Design review of a nanobody against a DUF5606 domain-containing protein

The target is a DUF5606 domain-containing protein from Bacteroidota: MSLDKILSIAGKPGLFRLITQARAGFVAESLLDGKRITVGLRNNVSVLSEIAIYTLDEELPLREVFLKIQVKEKGGKTAISHKSDKLKLEEYFFEVLPNYDEDRVYSSDIKKVVQWYNILHDNGIIDFSENGEEEGSEE

The starting nanobody, numbered sequentially along its chain, is: QLQLVESGGGLVQAGGSMRLSCAASGTIRHYQLGWHRQAPGKQRELVAKIILTITEYDDSVKGRFTISRDNTKNTVYLQMNSLKVEDTAVYYCAAERLFGAPAEYWGQGTQVTVSS

Backbone model:
């Protein structure tokens, strides 16, 4: 499944899969409990494939950060919980991405990355290679 | 720094159509893109926004306006149909980063005047 179809919706827990786009909004399905919701115009929505992480060099697509976590964890879930304290989250993320921009990547952002990786893992969305996304968008 | 430049504004008769363009100085791929407008004496208001393929519109323009983007040209568009006098405003293109530290970039604006 392509990250083009995976959404984060402000104020709503977890991640959602885009089901259908309608004129008045869209229908999304929770990756946590499978329930479907209708999302309106005023919700702040992020598509995971459009997210990039600030670094001291070039910004890095979230997909590549997930790949780095996957390599570190040998294909498993993270060794740290997203509920860990700020220092543990920051230490973990430094090991994943040593050049991340500490001034522009907040601990709350790191928490989301850890949580999202594990949600995706639990849902079998584990192909973070560039080919995996290309296969998801084949004609 | 992302720079945004609007074009395509001007004078149009009520019922007419107009297409606004917003050219970006770099990739727009990692931003929520939107059009806002500000009528004289009013607060700036969101008109339309787009993230990848997801589009959202203010109720006052729904069915008349269409936002789109071309990532290869780093350009976002606003097609405005069935224009009304109340659509008269300065239209601004905006790009907003939704992850990490906030970053928000605005164009200079383009005037749209709808005559009765």
């Amino acid at each position: 499944m392509s990250l083009d179809k995976i959404l984060s919706i402000a104020g709503k827990p977890g991640l959602f899969r885009l089901i259908t786009q309608a004129r008045a909004g869209f229908v999304a399905e929770s990756l946590l409990d499978g329930k479907r919701i209708t999302v309106g115009l005023r919700n702040n929505v992020s598509v995971l494939s459009e997210i990039a992480i600030y670094t001291l060099d070039e910004e890095l697509p979230l997909r590549e950060v997930f790949l780095k976590i996957q390599v570190k964890e040998k294909g498993g879930k993270t060794a740290i919980s997203h509920k860990s304290d700020k220092l543990k989250l920051e230490e973990y993320f430094f090991e994943v991405l040593p050049n991340y921009d500490e001034d522009r990547v907040y601990s709350s952002d790191i928490k989301k990355v850890v949580q999202w990786y594990n949600i995706l893992h639990d849902n079998g969305i584990i192909d973070f290679s560039e080919n995996g996304e290309e296969e998801g968008s084949e004609e | 720094q992302l720079q945004l430049v609007e074009s395509g504004g001007g004078l149009v008769q009520a019922g007419g159509s107009m297409r606004l363009s917003c050219a970006a100085s770099g990739t727009i791929r990692h931003y929520q893109l939107g059009w806002h407008r500000q009528a004289p004496g009013k607060q700036r208001e969101l008109v339309a926004k787009i993230i990848l393929t997801i589009t959202e519109y203010d109720d006052s323009v729904k069915g008349r306006f269409t936002i789109s983007r071309d990532n290869t040209k780093n350009t976002v568009y606003l097609q405005m149909n069935s224009l009304k006098v109340e659509d008269t405003a300065v239209y601004y293109c905006a790009a907003e980063r939704l992850f990490g530290a906030p970053a928000e970039y605005w164009g200079q604006g383009t005037q749209v005047t709808v005559s009765s």

All structures and binding outcomes here are computer predictions, not laboratory measurements.

The first variant makes A101P in CDR3, where the alanine's backbone hydrogen-bonds to target Y54 and R104, and the residue rests against R104 and Y106. Predicted affinity falls sharply, and the starting design remains the reference. No reliable binding pose emerges. Proline lacks an amide hydrogen and restricts the backbone, so it probably disrupts this pairing.

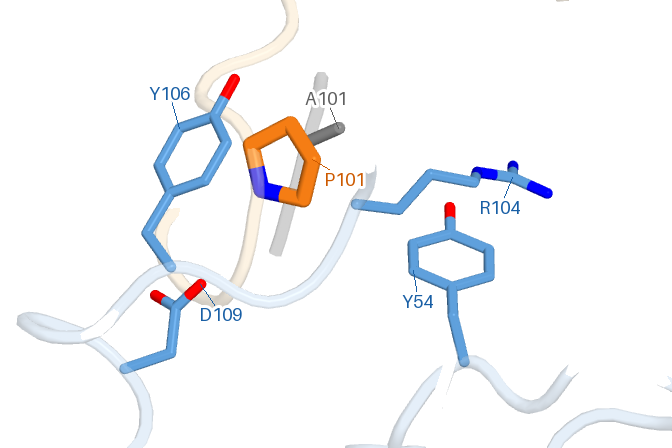
A101P beside target Y54, R104 and Y106, with the old side chain gray, the new one orange and target residues blue. Dashes in these pictures mark polar contacts in a single prediction; the description keeps to bonds found in a majority of the models.

R29Y and H30R in CDR1 come with E56Y in CDR2. Binder R29 grazes target E50, H30 bonds to that residue's backbone and touches target A52, and E56 lies against target L41. This variant is predicted to bind far worse than the reference. It cannot be placed with confidence, so contacts do not reveal which change is responsible.

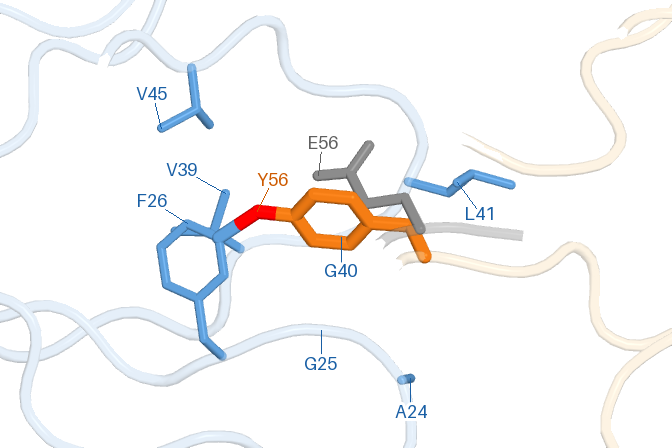
E56Y near target F26, V39, L41 and V45.

I54Y replaces a CDR2 isoleucine that sits against target L7 and F26. In the prediction, this looks like a wash, and it is not kept. The tyrosine meets target L18, Q21 and F26. Binder E56 gains a hydrogen bond to the target's L41 backbone, while binder K49 loses one to target N43. The surface seems to accept a larger side chain without rewarding it.

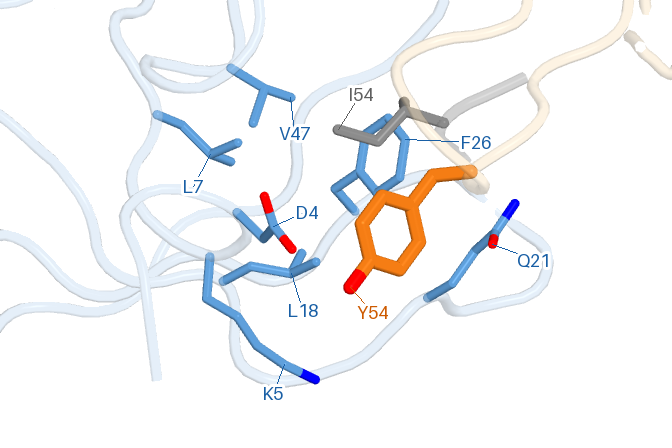
I54Y among target L7, L18, Q21 and F26.

The next variant combines I54V and D58E in CDR2 with F99L in CDR3. Binder I54 touches target L7 and F26, D58 has no consistent partner, and F99 nestles among target I51, I53, D109, K112, V113 and W116. Modelled affinity worsens, and no dependable pose is found. Shrinking the well-surrounded phenylalanine is a plausible cause, though it is not tested alone.

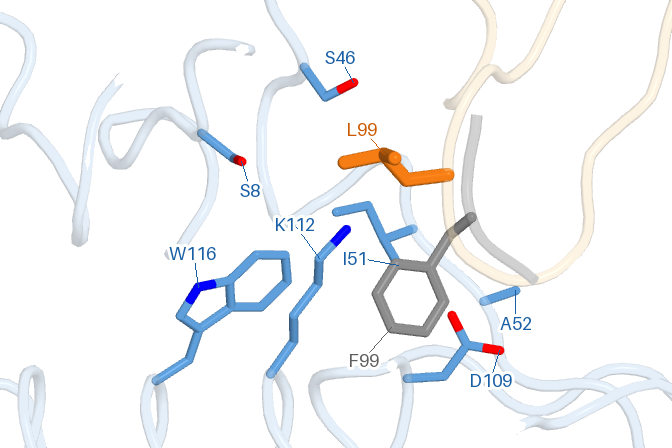
F99L near target I51, D109, K112 and W116.

E56F changes only the CDR2 glutamate lying against target L41. The variant is predicted to bind far better and becomes the reference. The ring contacts target F26, V39, G40 and L41, while binder L98 gains a backbone hydrogen bond to target S46 and contact with E50. This largely nonpolar patch probably suits a phenyl ring much better than a carboxylate, which is costly to strip of water. The earlier E56Y was also aromatic, but its hydroxyl or the accompanying changes may have masked any benefit.

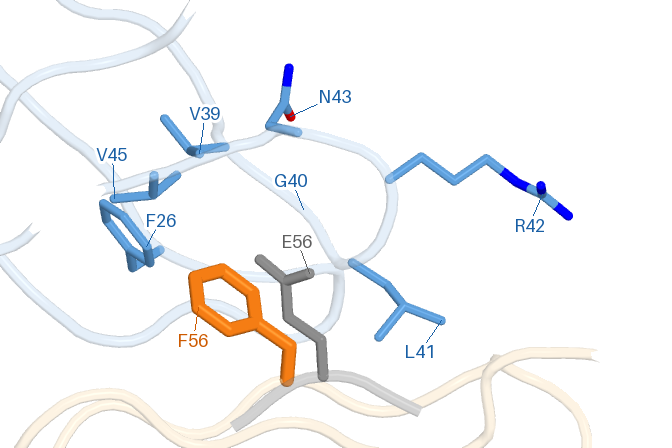
E56F with target F26, V39, G40 and L41.

H30Y in CDR1 is paired with I51A in CDR2. The histidine bonds to the target's E50 backbone and touches A52, and the isoleucine rests on target V45 and V47. The pair looks like a predicted improvement, and both changes carry forward. Binder Y30 spreads across target E50, A52 and E59, while A51 only skims the surface. Binder L52 gains contact with target V47 and a backbone hydrogen bond to E50, although binder R29 loses a salt bridge to E50 and L98 its bond to target S46. The broader ring may help, or the alanine may let CDR2 settle closer.

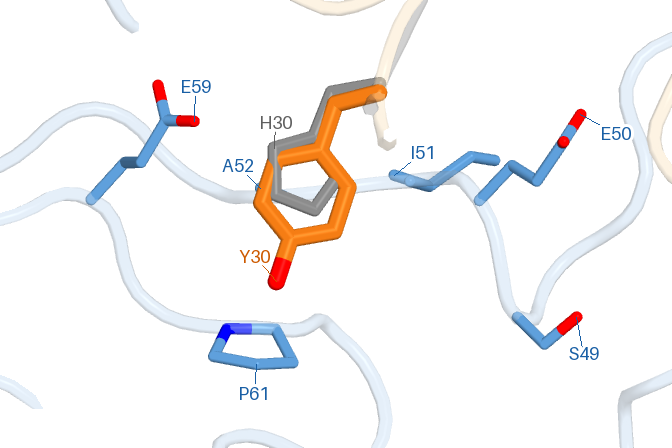
H30Y beside target E50, A52 and E59.

L52G and T55P in CDR2 accompany L98P in CDR3. Binder L52 touches target D4, V47 and E50 and bonds to E50 through its backbone. The binder's T55 backbone bonds to target Q21, and L98 now has no lasting contact. Computed affinity improves, and all three changes enter the reference. Binder G52 keeps the bond to E50, P55 leans on target F26, and P98 brushes target S46, E50 and I51. The leucine side chain at 52 appears dispensable, and the prolines may steady the loops, but the credit cannot be divided.

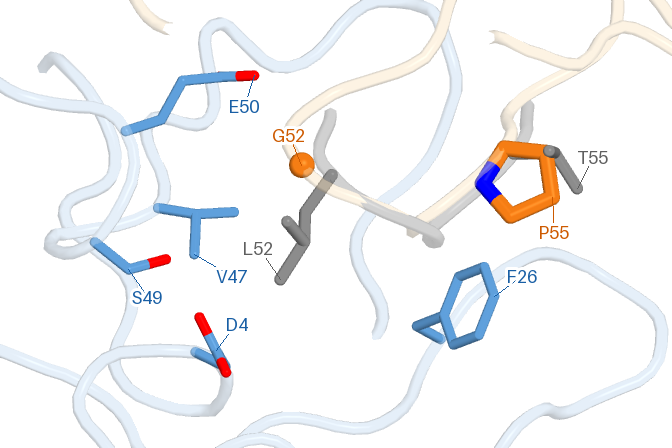
L52G and T55P with target D4, F26, V47 and E50.

A51D, I54Y and F99N are tried together. Binder A51 lightly touches target V45, V47 and E50, I54 now rests on target L18 and F26, and F99 fills its pocket around target V113 and W116. This variant is a worse predicted binder than the reference. The aspartate, tyrosine and asparagine hydrogen-bond to the target backbone at V47, D4 and A52 respectively, but the pocket packing disappears. Target E50 also loses its links to binder G52 and framework R69, while gaining a salt bridge to R29. The new polar bonds probably cannot repay the lost nonpolar burial.

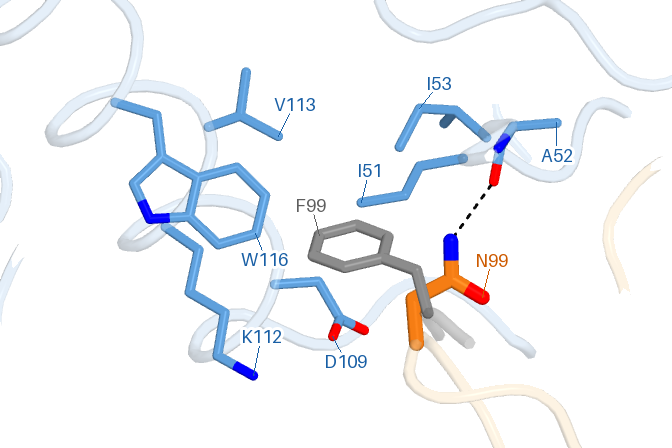
F99N among target I51, A52, I53, V113 and W116.

Y57E alters a CDR2 tyrosine that only just reaches target L41. The predicted result looks about even, so the reference stands. The glutamate makes the same marginal contact, and binder Q32 gains a hydrogen bond to target S46. This side chain probably contributes little to the interface.

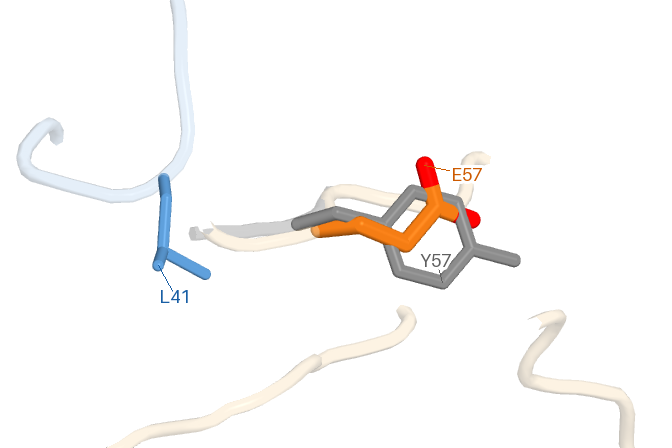
Y57E next to target L41.

Another variant combines A51T, D58Y and F99L. Binder A51 skims target V45, V47 and E50, D58 now forms a salt bridge with target R42, and F99 occupies its pocket. Predicted affinity declines. The threonine bonds to the target's V45 backbone and touches S46 and V47, the tyrosine trades the salt bridge for contact with target L41, and the leucine reaches only target I51 and D109. Both variants carrying F99L fare worse, suggesting that leucine underfills the pocket, though the lost salt bridge may also matter here.

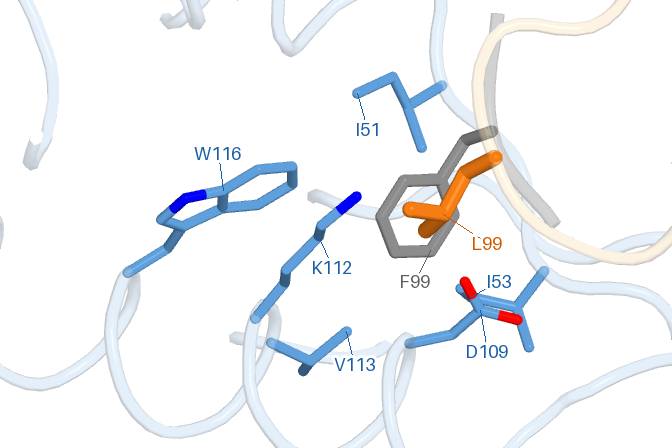
F99L with target I51, I53, D109, V113 and W116.

F56H and Y57I in CDR2 are joined by R97Y in CDR3. Binder F56 covers target F26, V39, G40, L41 and V45, and Y57 grazes L41. Binder R97 bonds to the target's A52 backbone, lies against Y54 and forms a salt bridge with E59. The variant is expected to bind far worse than the reference. In a shifted pose, the histidine leaves the nonpolar patch for target R42, and the isoleucine's backbone pairs with target L41, which loses binder L46 and K49. Binder Y97 touches target Y54 and E59 but offers no charge. Losing the patch and the salt bridge could each contribute.

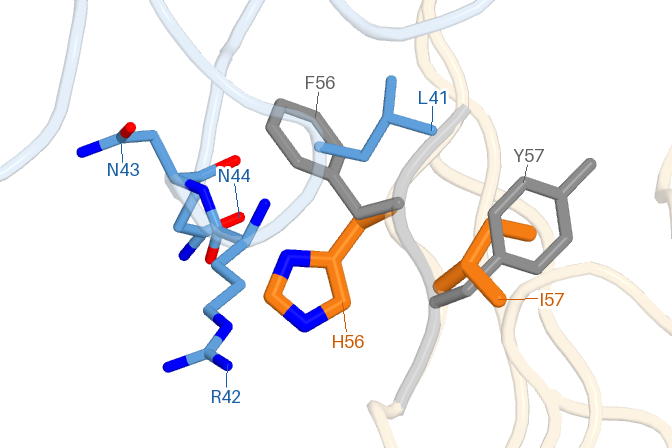
F56H and Y57I near target L41, R42 and N43, with the old binder laid onto the new pose.

R29K and R97K exchange two binder arginines, the first barely reaching target E50 and the second engaging target A52, Y54 and E59. By prediction this looks like a draw, and neither change is kept. Binder K29 stays peripheral, while K97 retains only the salt bridge to target E59. Positive charge therefore seems to matter more at 97 than arginine's other contacts.

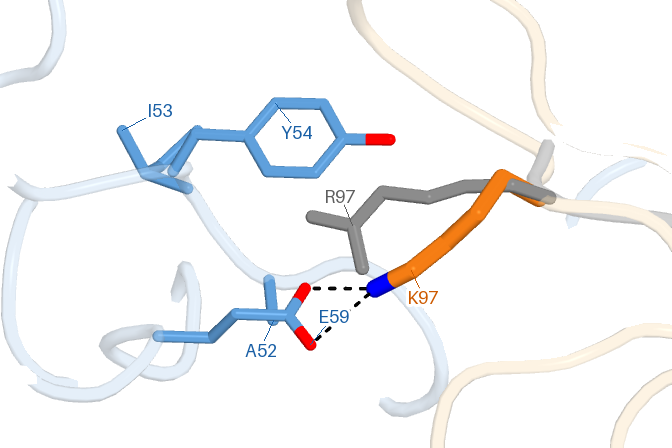
R97K beside target A52, Y54 and E59.

Y30V, F99A and A101L span CDR1 and CDR3. Binder Y30 rests on target E50 and A52, F99 sits in its pocket, and the A101 backbone bonds to target Y54 and R104. Modelled affinity drops steeply. The valine barely reaches target E50 and E59, the new alanine merely brushes target S46, and the leucine has no stable contact. Binder R97 also loses its bond to target A52. Removing both rings probably unseats the loops, although no single change is isolated.

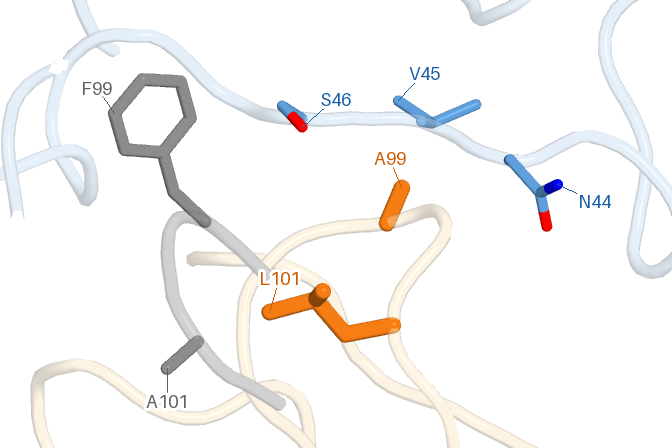
F99A and A101L near target N44, V45 and S46, with the old binder laid onto the new pose.

R97N and G100H both fall in CDR3. The arginine holds target A52, Y54 and E59, while the glycine passes close to target Y54, R104, Y106 and D109. This is a far worse predicted binder than the reference. Binder N97 loses the salt bridge, and H100 touches target Y54 and hydrogen-bonds to D109. Meanwhile, binder A101 loses its backbone bonds and F99 loses target V113. Bulk at 100 may displace its neighbors, compounding the missing charge.

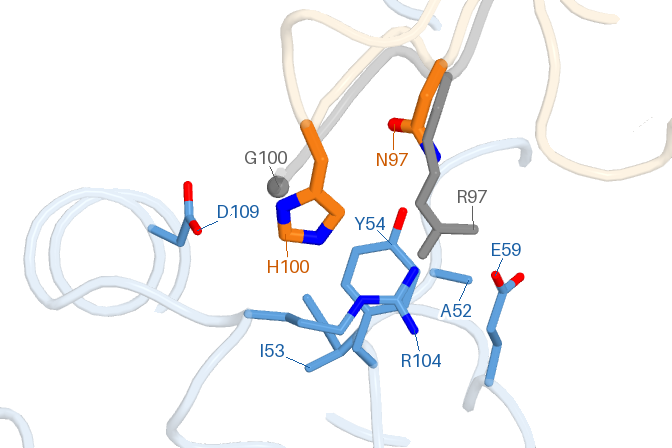
G100H and R97N with target Y54, E59, R104 and D109.

P55V in CDR2 is combined with A101L in CDR3. The proline rests on target F26, and the alanine's backbone bonds to target Y54 and R104. The prediction looks like a step backward. The leucine preserves those bonds and adds contact with target Y106, but the valine leaves target F26 and scarcely reaches Q21. Binder K49 also stops resting on target L41. The contacts point toward CDR2 as the cause, without ruling out a cost from A101L.

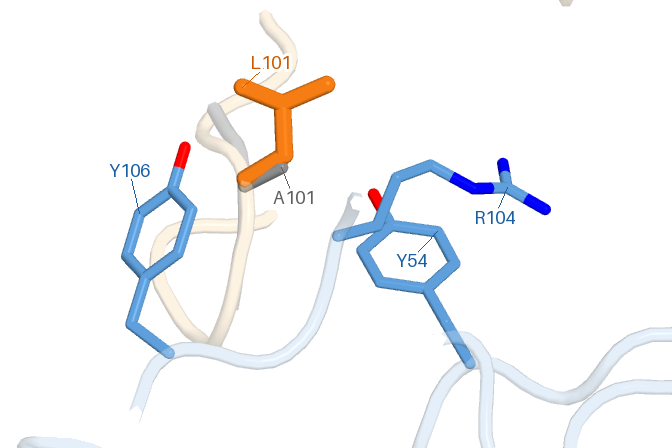
A101L beside target Y54, R104 and Y106.

The best design overall carries H30Y, I51A, L52G, T55P, E56F and L98P. It has a confidently modelled interface and is predicted to bind far better than the start.

Its sequence is: QLQLVESGGGLVQAGGSMRLSCAASGTIRYYQLGWHRQAPGKQRELVAKIAGTIPFYDDSVKGRFTISRDNTKNTVYLQMNSLKVEDTAVYYCAAERPFGAPAEYWGQGTQVTVSS

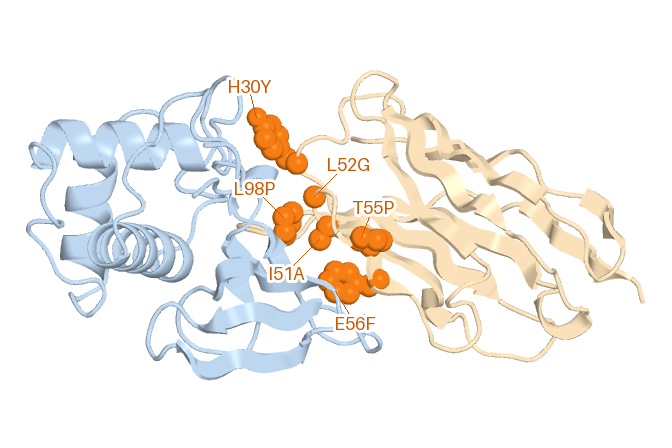
The final complex, with the target pale blue, the binder pale orange and side chains that differ from the start as orange spheres.

For this target, the predictions favor two phenylalanine anchors on the binder. F56, the only gain traced to a single change, covers the target patch around F26, V39 and L41. F99 fills the pocket lined by target I51, I53, V113 and W116. They also favor arginine or lysine at 97 facing target E59, and a backbone at 101 free to bond with target Y54 and R104. Supported only in combination are Y30 over target E50 and A52, small residues at binder 51 and 52, and prolines at 55 and 98. Binder I54Y and Y57E appear tolerated but bring no gain.

The predictions argue directly against proline at binder position 101. On the weaker evidence of combined changes, they also disfavor smaller or polar residues at 99, histidine at 56, a neutral residue at 97 and bulk at 100. Variants that add hydrogen bonds while giving up either aromatic anchor are consistently predicted to bind worse.